Researcher: Which surface of the target, large ribosomal subunit protein bL12 from bacteria, does this minibinder cover?

The target sequence is: MSVLDLAELVKVLEKKFGVSAAAPAAPAAMPGANGSAEAVEEKTEFNVELTASGGNKIAVIKVVKEITGLGLKEAKDLVDGAPKAIKEGVPKADAETMKKKIEEAGGQVTLK

The starting binder is: SFAYNFSPDELAEMHDIAAELLDEEPDLYRDNARNFAREVEPVARRHPEVGRKLARVRRKLAQ

The two are predicted to dock like this:
């Protein structure tokens, strides 16, 4: 395989995934390992549990509907059934964003 | 208040949600819809699209 063939492969991966491809020179059994090492060392996935909707249930239902992609009736049932998990296995950054948005609507959230 | 954490378009959608919930289960959502309408009123005075939807929700609450 020529140097030009390797450079072309790197370009395709950058375009498709939008990442800078400083590809390792050594063969790797796990091509995705370059982005995951730190995540393995600490909890990287969280469950987002709505614990209370507060006094602004309408706003919380709207936010939950947006977060979950569910219909209005399903989002309503989740909020009315609190405490209840609304998302599971969510990356830390996404879980914190969801928590912040629900708290801005007046709800209470626990990340587990 | 939560009203300033959301855009006028988001607040307008929340009024549509409130109207639908009041149509389906008015006794369950009446107090929540009143509280919501009160919190959003300052924003509704500045944004006519929100004001129209607030007026609709208030009419449903008065029934």
């Amino acid at each position: 395989m020529s140097v030009l063939d390797l450079a072309e492969l790197v370009k395709v991966l950058e375009k498709k995934f939008g990442v800078s491809a400083a590809a390792p020179a050594a063969p790797a059994a796990m091509p995705g390992a370059n982005g995951s090492a730190e995540a393995v060392e600490e909890k990287t996935e969280f469950n987002v549990e709505l614990t209370a909707s507060g006094g602004n249930k309408i706003a919380v239902i709207k936010v939950v509907k947006e977060i979950t992609g569910l219909g209005l009736k399903e989002a309503k049932d989740l909020v009315d059934g609190a405490p209840k998990a609304i998302k599971e296995g969510v990356p830390k950054a996404d879980a914190e964003t969801m928590k912040k948005k629900i708290e801005e609507a007046g709800g209470q959230v626990t990340l587990k | 208040s939560f009203a300033y954490n959301f855009s006028p378009d988001e607040l307008a959608e929340m009024h549509d949600i409130a109207a639908e919930l009041l149509d389906e289960e008015p006794d369950l959502y009446r107090d929540n819809a009143r509280n919501f309408a009160r919190e959003v009123e300052p924003v509704a005075r500045r944004h006519p699209e929100v004001g129209r939807k607030l007026a609709r929700v208030r009419r449903k609450l008065a029934q």

Modeller: A mostly helical face, where the target's Ile58, Ala59, Val63 and Leu72 lie among lysines and acidic residues. The binder covers it with two helices and nearby loops. All structures and outcomes here are computed by a prediction model, and real binding may differ.

Researcher: What does F36Y do in the first round?

Modeller: The binder's Phe36, in helix 2, rests on the target's Ile58. Predicted affinity decreases. Tyrosine keeps that contact, but the binder's Phe6 loses the target's Glu104. The added hydroxyl may suit this nonpolar spot poorly.

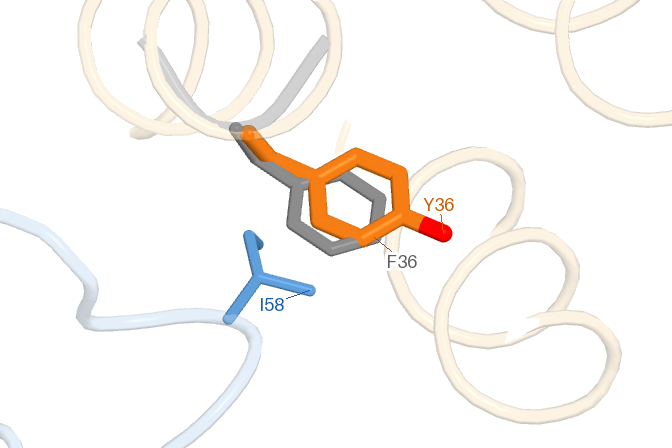
F36Y beside the target's Ile58, with the old side chain gray, the new one orange and target residues blue. Throughout, dashed lines are the polar contacts of just the one model drawn; the description keeps to bonds found in a majority of the models.

Researcher: And E13I, in helix 1?

Modeller: The binder's Glu13 lies against the target's Lys62. The variant is far less likely to bind, by the model, which finds no reliable placement for it. An acid probably suits this lysine-rich edge better than a hydrocarbon does.

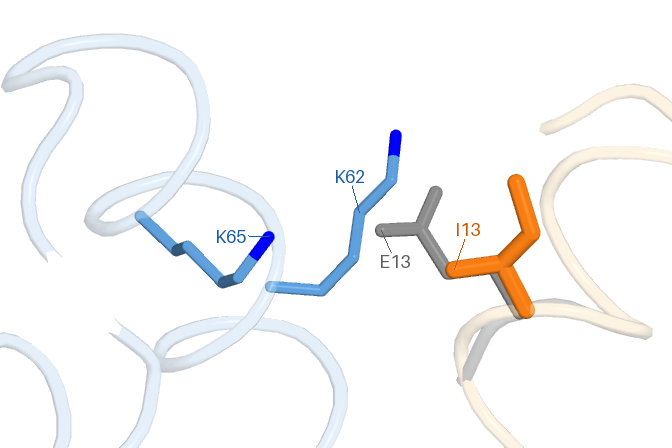
E13I overlaid on the earlier pose, with the target's Lys62 and Lys65.

Researcher: What about E39P?

Modeller: Glu39, in the binder's helix 2, only grazes the target's Asn56. The predicted effect is negative. Proline makes no lasting contact, the binder's Asn5 and Phe6 lose their hydrogen bond and packing, respectively, with the target's Glu104, and binder Phe36 leaves target Ile58. Proline lacks a backbone NH and probably distorts the helix.

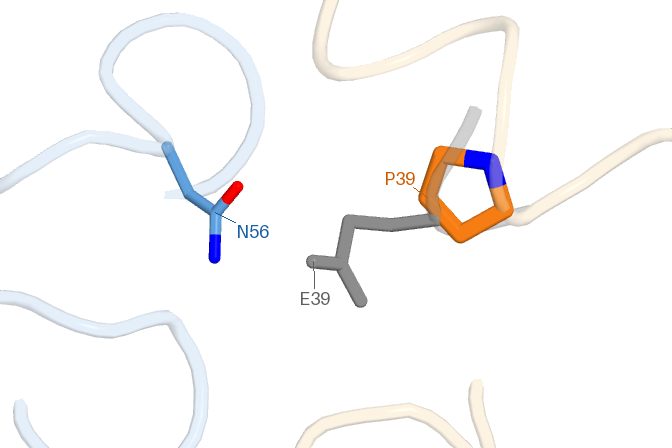
E39P near the target's Asn56.

Researcher: And E39A at the same position?

Modeller: This again replaces the glutamate that brushes the target's Asn56. The design is superior by the score and becomes the working design. Alanine has no stable contact either, so the gain may come from its preference for helices, which proline lacks.

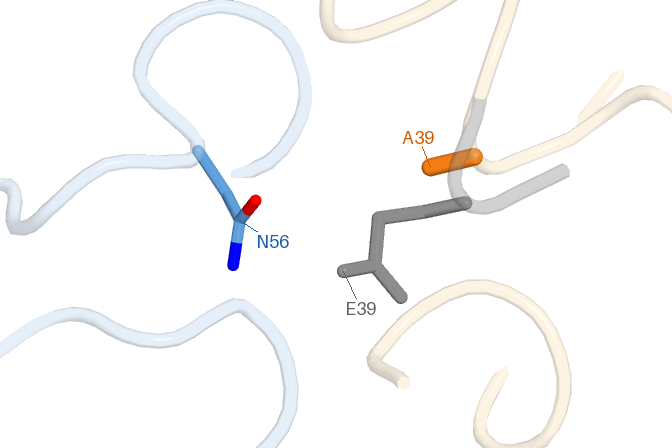
E39A near the target's Asn56.

Researcher: How does E13L fare?

Modeller: It removes the binder glutamate lying on the target's Lys62. Predicted affinity decreases sharply, and no dependable pose emerges. Leucine forms helices well yet fares like isoleucine, which points to the lost polar, charged group as the cause.

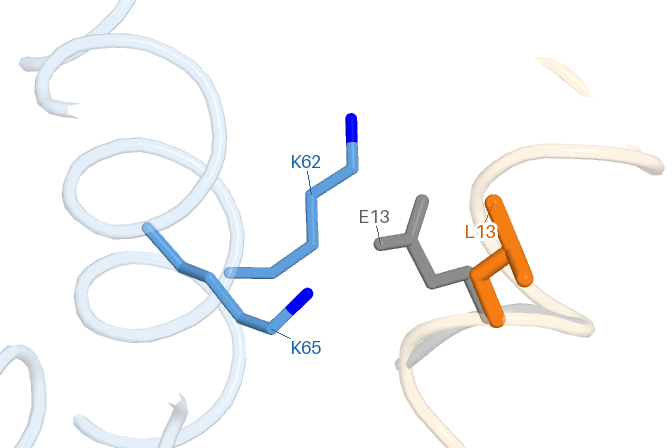
E13L overlaid on the earlier pose, with the target's Lys62 and Lys65.

Researcher: What happens with F36L?

Modeller: The binder gives up the ring that sits on the target's Ile58. It is more likely to bind, by the model, and the edit is kept. Leu36 still meets Ile58, and the binder's Ile17 now does too. A smaller nonpolar side chain may let both helices close around it.

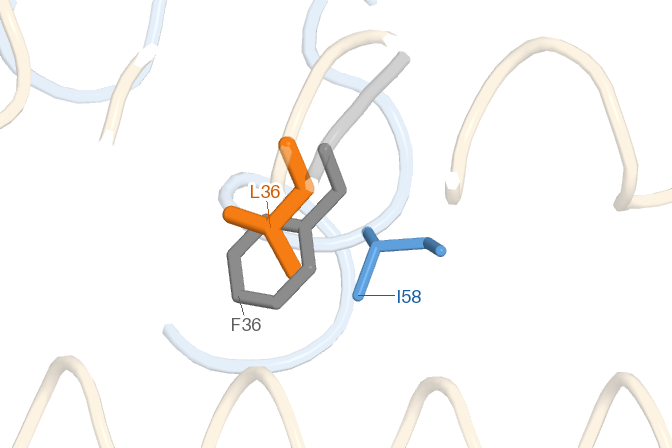
F36L beside the target's Ile58.

Researcher: What about N5K, in the opening loop?

Modeller: The binder's Asn5 touches the target's Glu104 and hydrogen bonds to its backbone. Predicted affinity is essentially unchanged, so asparagine stays. Lysine keeps the touch but loses the bond and forms no salt bridge, while binder Asn32 leaves target Lys57. That bond seems to add little.

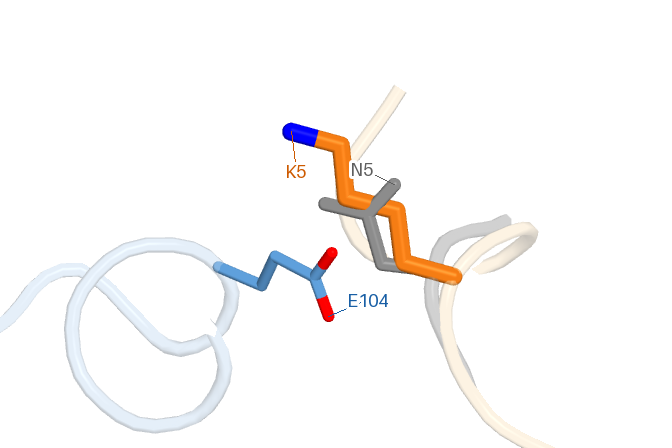
N5K beside the target's Glu104.

Researcher: And L28A?

Modeller: Leu28, in the binder's helix 2, just reaches the target's Asp80. The predicted effect is positive, and Ala28 joins the working design. It holds no contact, and the binder's Asn32 slips off the target's Lys57. The contacts don't explain the gain.

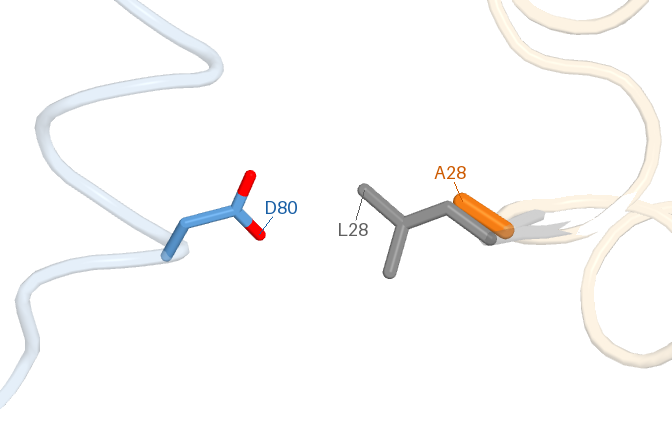
L28A near the target's Asp80.

Researcher: What does L11F do?

Modeller: The binder's Leu11, in helix 1, has no persistent target contact. The variant is inferior by the score. Phenylalanine has none either, but the binder's Tyr4 and Asn32 gain hydrogen bonds to the target's Asn56 and Lys57 backbone, respectively. Meanwhile binder Phe2 loses target Ala59, and binder Asn5 and Phe6 stop resting on target Glu104. The larger ring may shift the opening loop.

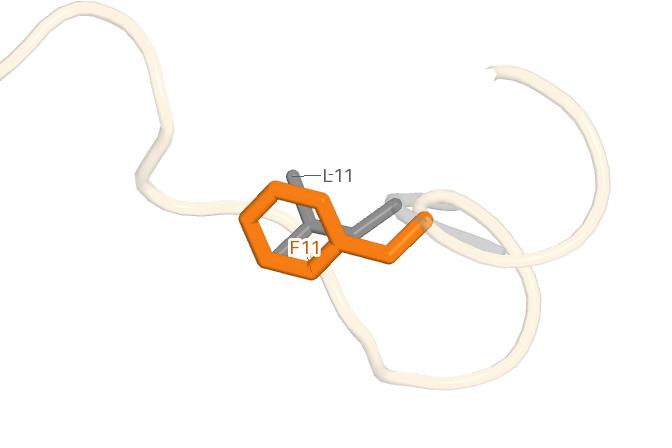
L11F, with no target residue close enough to draw.

Researcher: And M14Y?

Modeller: Met14, in the binder's helix 1, nestles against the target's Ala59 and Lys62. The predicted effect is strongly negative, and the model cannot settle on a pose. A rigid ring probably cannot fit where flexible methionine does.

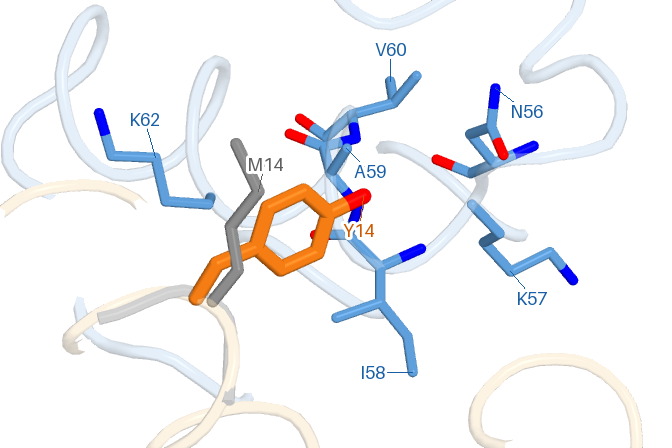
M14Y overlaid on the earlier pose, with target residues including Ile58, Ala59 and Lys62.

Researcher: How about Y29L?

Modeller: The binder's Tyr29, in helix 2, leans on the target's Lys76 and hydrogen bonds to its Asp80. Predicted affinity decreases. Leucine touches the target's Lys57 and Lys76 but cannot bond to Asp80, and binder Ile17 loses target Ile58. New contacts elsewhere, including binder Leu21 on target Leu72, apparently don't make up for this.

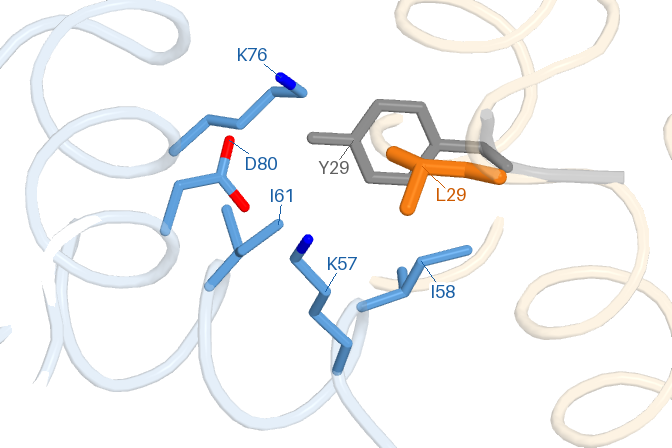
Y29L among target residues including Lys57, Lys76 and Asp80.

Researcher: What does E25Y change?

Modeller: Glu25, in the loop between the binder's helices 1 and 2, forms a salt bridge with the target's Lys76. The variant is superior by the score and is carried forward. Tyrosine lies against Lys76, and binder Leu21 gains target Leu72, though binder Glu13 loses a salt bridge to target Lys65. A ring along lysine's hydrocarbon stem may be worth more than an exposed charge pair.

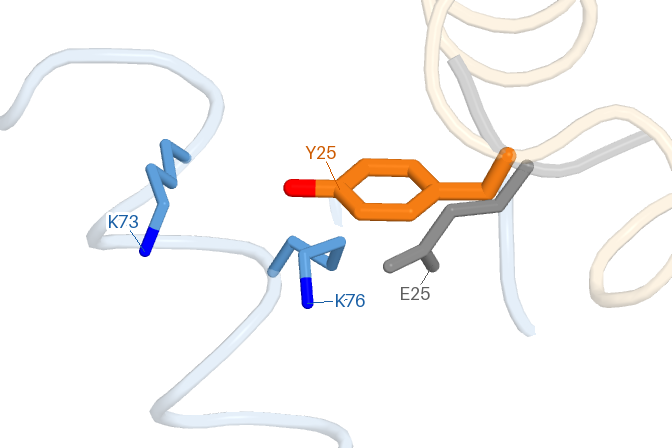
E25Y with the target's Lys73 and Lys76.

Researcher: And F2S?

Modeller: Phe2, in the binder's opening loop, covers the target's Asn56 and Ala59. With serine, the design is much less likely to bind, by the model. Ser2 merely skims the target's Glu104, which the binder's Asn5 and Phe6 both lose, and binder Glu13 nears the like charge of target Glu66. The ring probably anchors this whole loop.

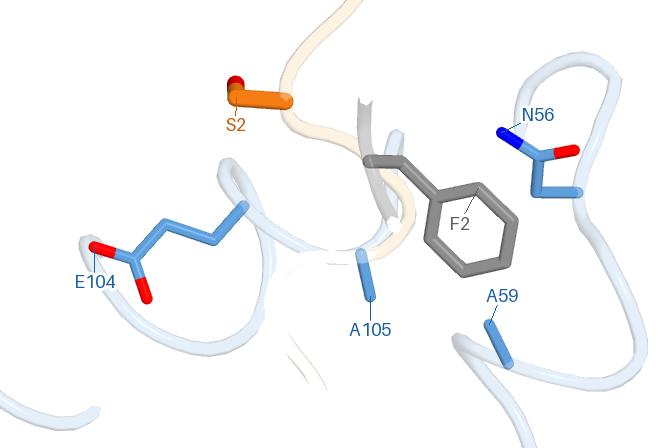
F2S with the target's Asn56, Ala59, Glu104 and Ala105.

Researcher: What about E10I?

Modeller: The binder's Glu10, in helix 1, forms salt bridges with the target's Lys62 and Lys101, close to its acidic Glu66. The predicted effect is negative. Isoleucine still touches Lys62, and binder Glu13 takes up a bridge to it, but binder Phe6 loses target Val63. Glu10's bridges seem to outweigh any repulsion from Glu66.

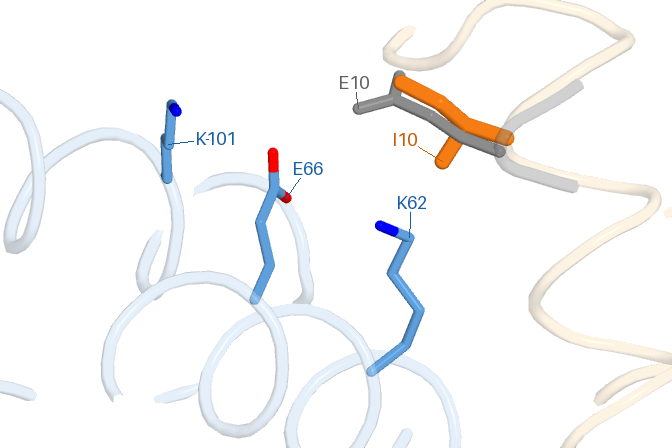
E10I with the target's Lys62, Glu66 and Lys101.

Researcher: And L36R?

Modeller: The binder's Leu36 sits on the target's Ile58. Predicted affinity decreases steeply, with no trustworthy pose. Arginine would bring a bulky positive group to a nonpolar contact beside the target's Lys57, a likely mismatch in both size and charge.

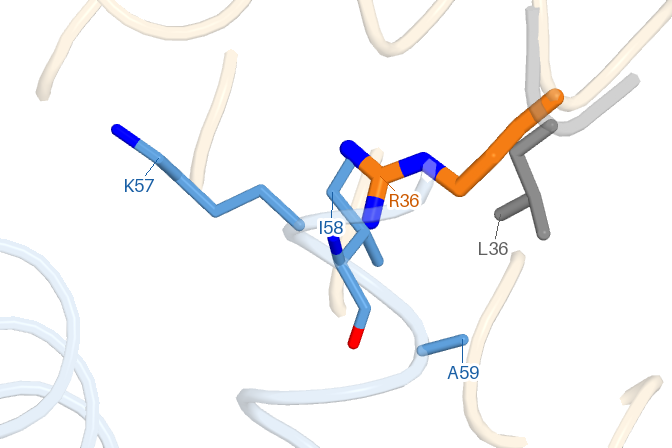
L36R overlaid on the earlier pose, with the target's Lys57, Ile58 and Ala59.

Researcher: How does N5K behave in the current working design?

Modeller: The binder's Asn5 still touches the target's Glu104 and bonds to its backbone. The variant is about level by the score and is not kept. Lysine again retains only the touch, supporting the idea that the bond is dispensable.

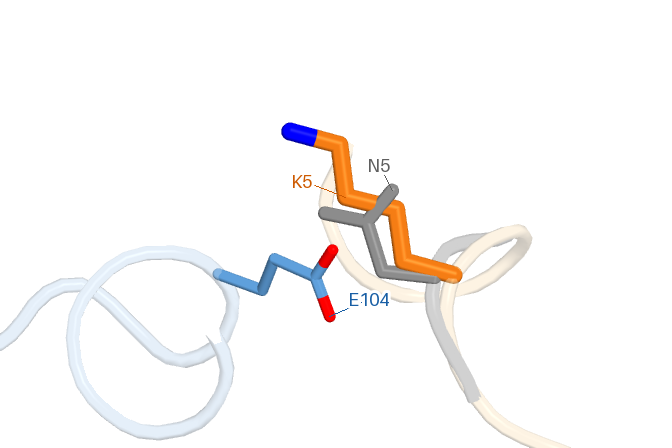
N5K with the target's Glu104.

Researcher: What does I17N do?

Modeller: Ile17, in the binder's helix 1, contacts the target's Ile58, Lys62 and Leu72. The predicted effect is about neutral, so isoleucine stays. Asparagine reaches only Leu72, while binder Glu13 regains its salt bridge to target Lys65, perhaps offsetting the lost packing.

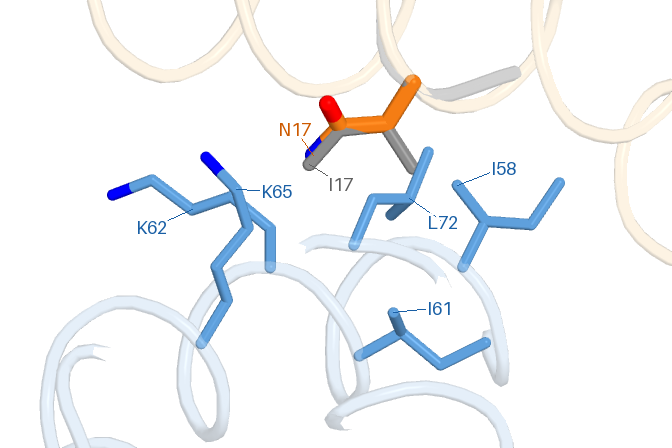
I17N among target residues including Ile58, Lys62, Lys65 and Leu72.

Researcher: And L21E?

Modeller: The binder's Leu21, in helix 1, fits against the target's Leu72 and Lys76. The variant is far inferior by the score, and its placement is uncertain. Despite the nearby lysine, this spot probably needs nonpolar packing and penalizes a partly buried charge.

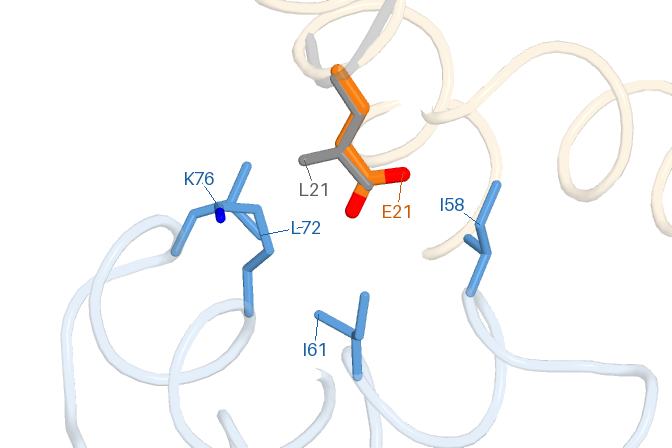
L21E overlaid on the earlier pose, with the target's Ile58, Ile61, Leu72 and Lys76.

Researcher: What about N32W?

Modeller: Asn32, in the binder's helix 2, lies against the target's Lys57 and Ile58. The predicted effect is heavily negative, and no convincing complex forms. Tryptophan is probably too large for so close an approach.

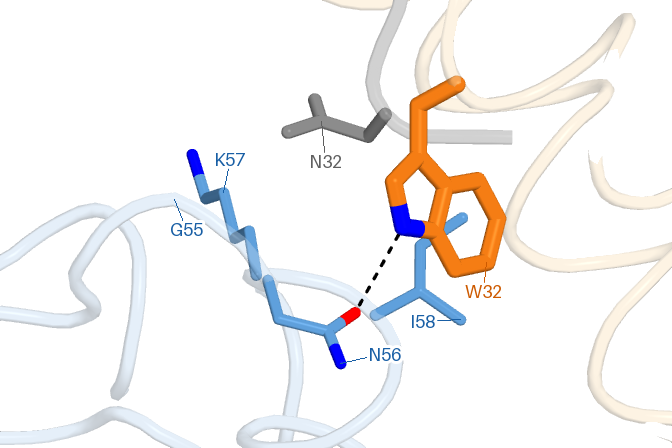
N32W overlaid on the earlier pose, with the target's Gly55, Asn56, Lys57 and Ile58.

Researcher: Which design comes out best overall?

Modeller: The one combining E39A, F36L, L28A and E25Y. It is far more likely to bind than the start, by the model, and its interface is predicted with confidence.

Its sequence is: SFAYNFSPDELAEMHDIAAELLDEYPDAYRDNARNLARAVEPVARRHPEVGRKLARVRRKLAQ

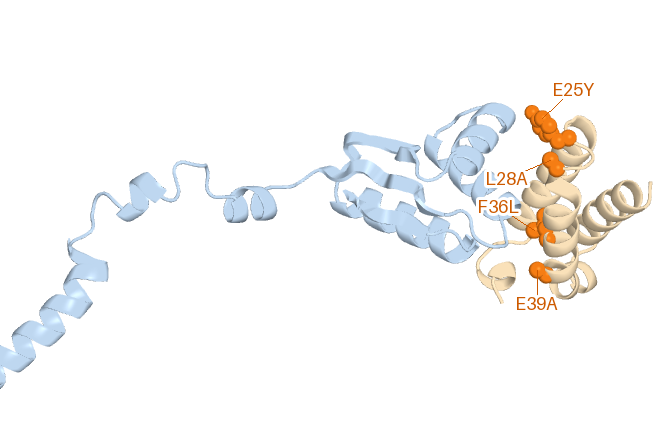
The final complex, with the target pale blue, the binder pale orange and side chains that differ from the start as orange spheres.

Researcher: So what does this target want from a binder?

Modeller: The predictions favor snug nonpolar packing around the target's Ile58, Ala59 and Leu72, supplied by the binder's Leu36, Met14 and Leu21. They favor aromatic rings on the flanks: binder Phe2 over target Asn56 and Ala59, and binder Tyr25 and Tyr29 along target Lys76, with Tyr29 also bonding to target Asp80. The binder's Phe6 covers the target's Val63 and Ala105, though no edit tests it.

Near the target's Lys62, the model prefers glutamates at binder positions 10 and 13. At the binder's marginal positions 28 and 39, alanine is favored, while its positions 5 and 17 tolerate the polar replacements tried.

The predictions argue against larger rings at binder positions 11, 14 and 32, an aromatic at 36, charges at 21 or 36, proline at 39 and serine at 2. A charged neighbor on the target is not enough to justify an opposite charge: the model favors acids beside its Lys62, but side chains that pack along its Lys76.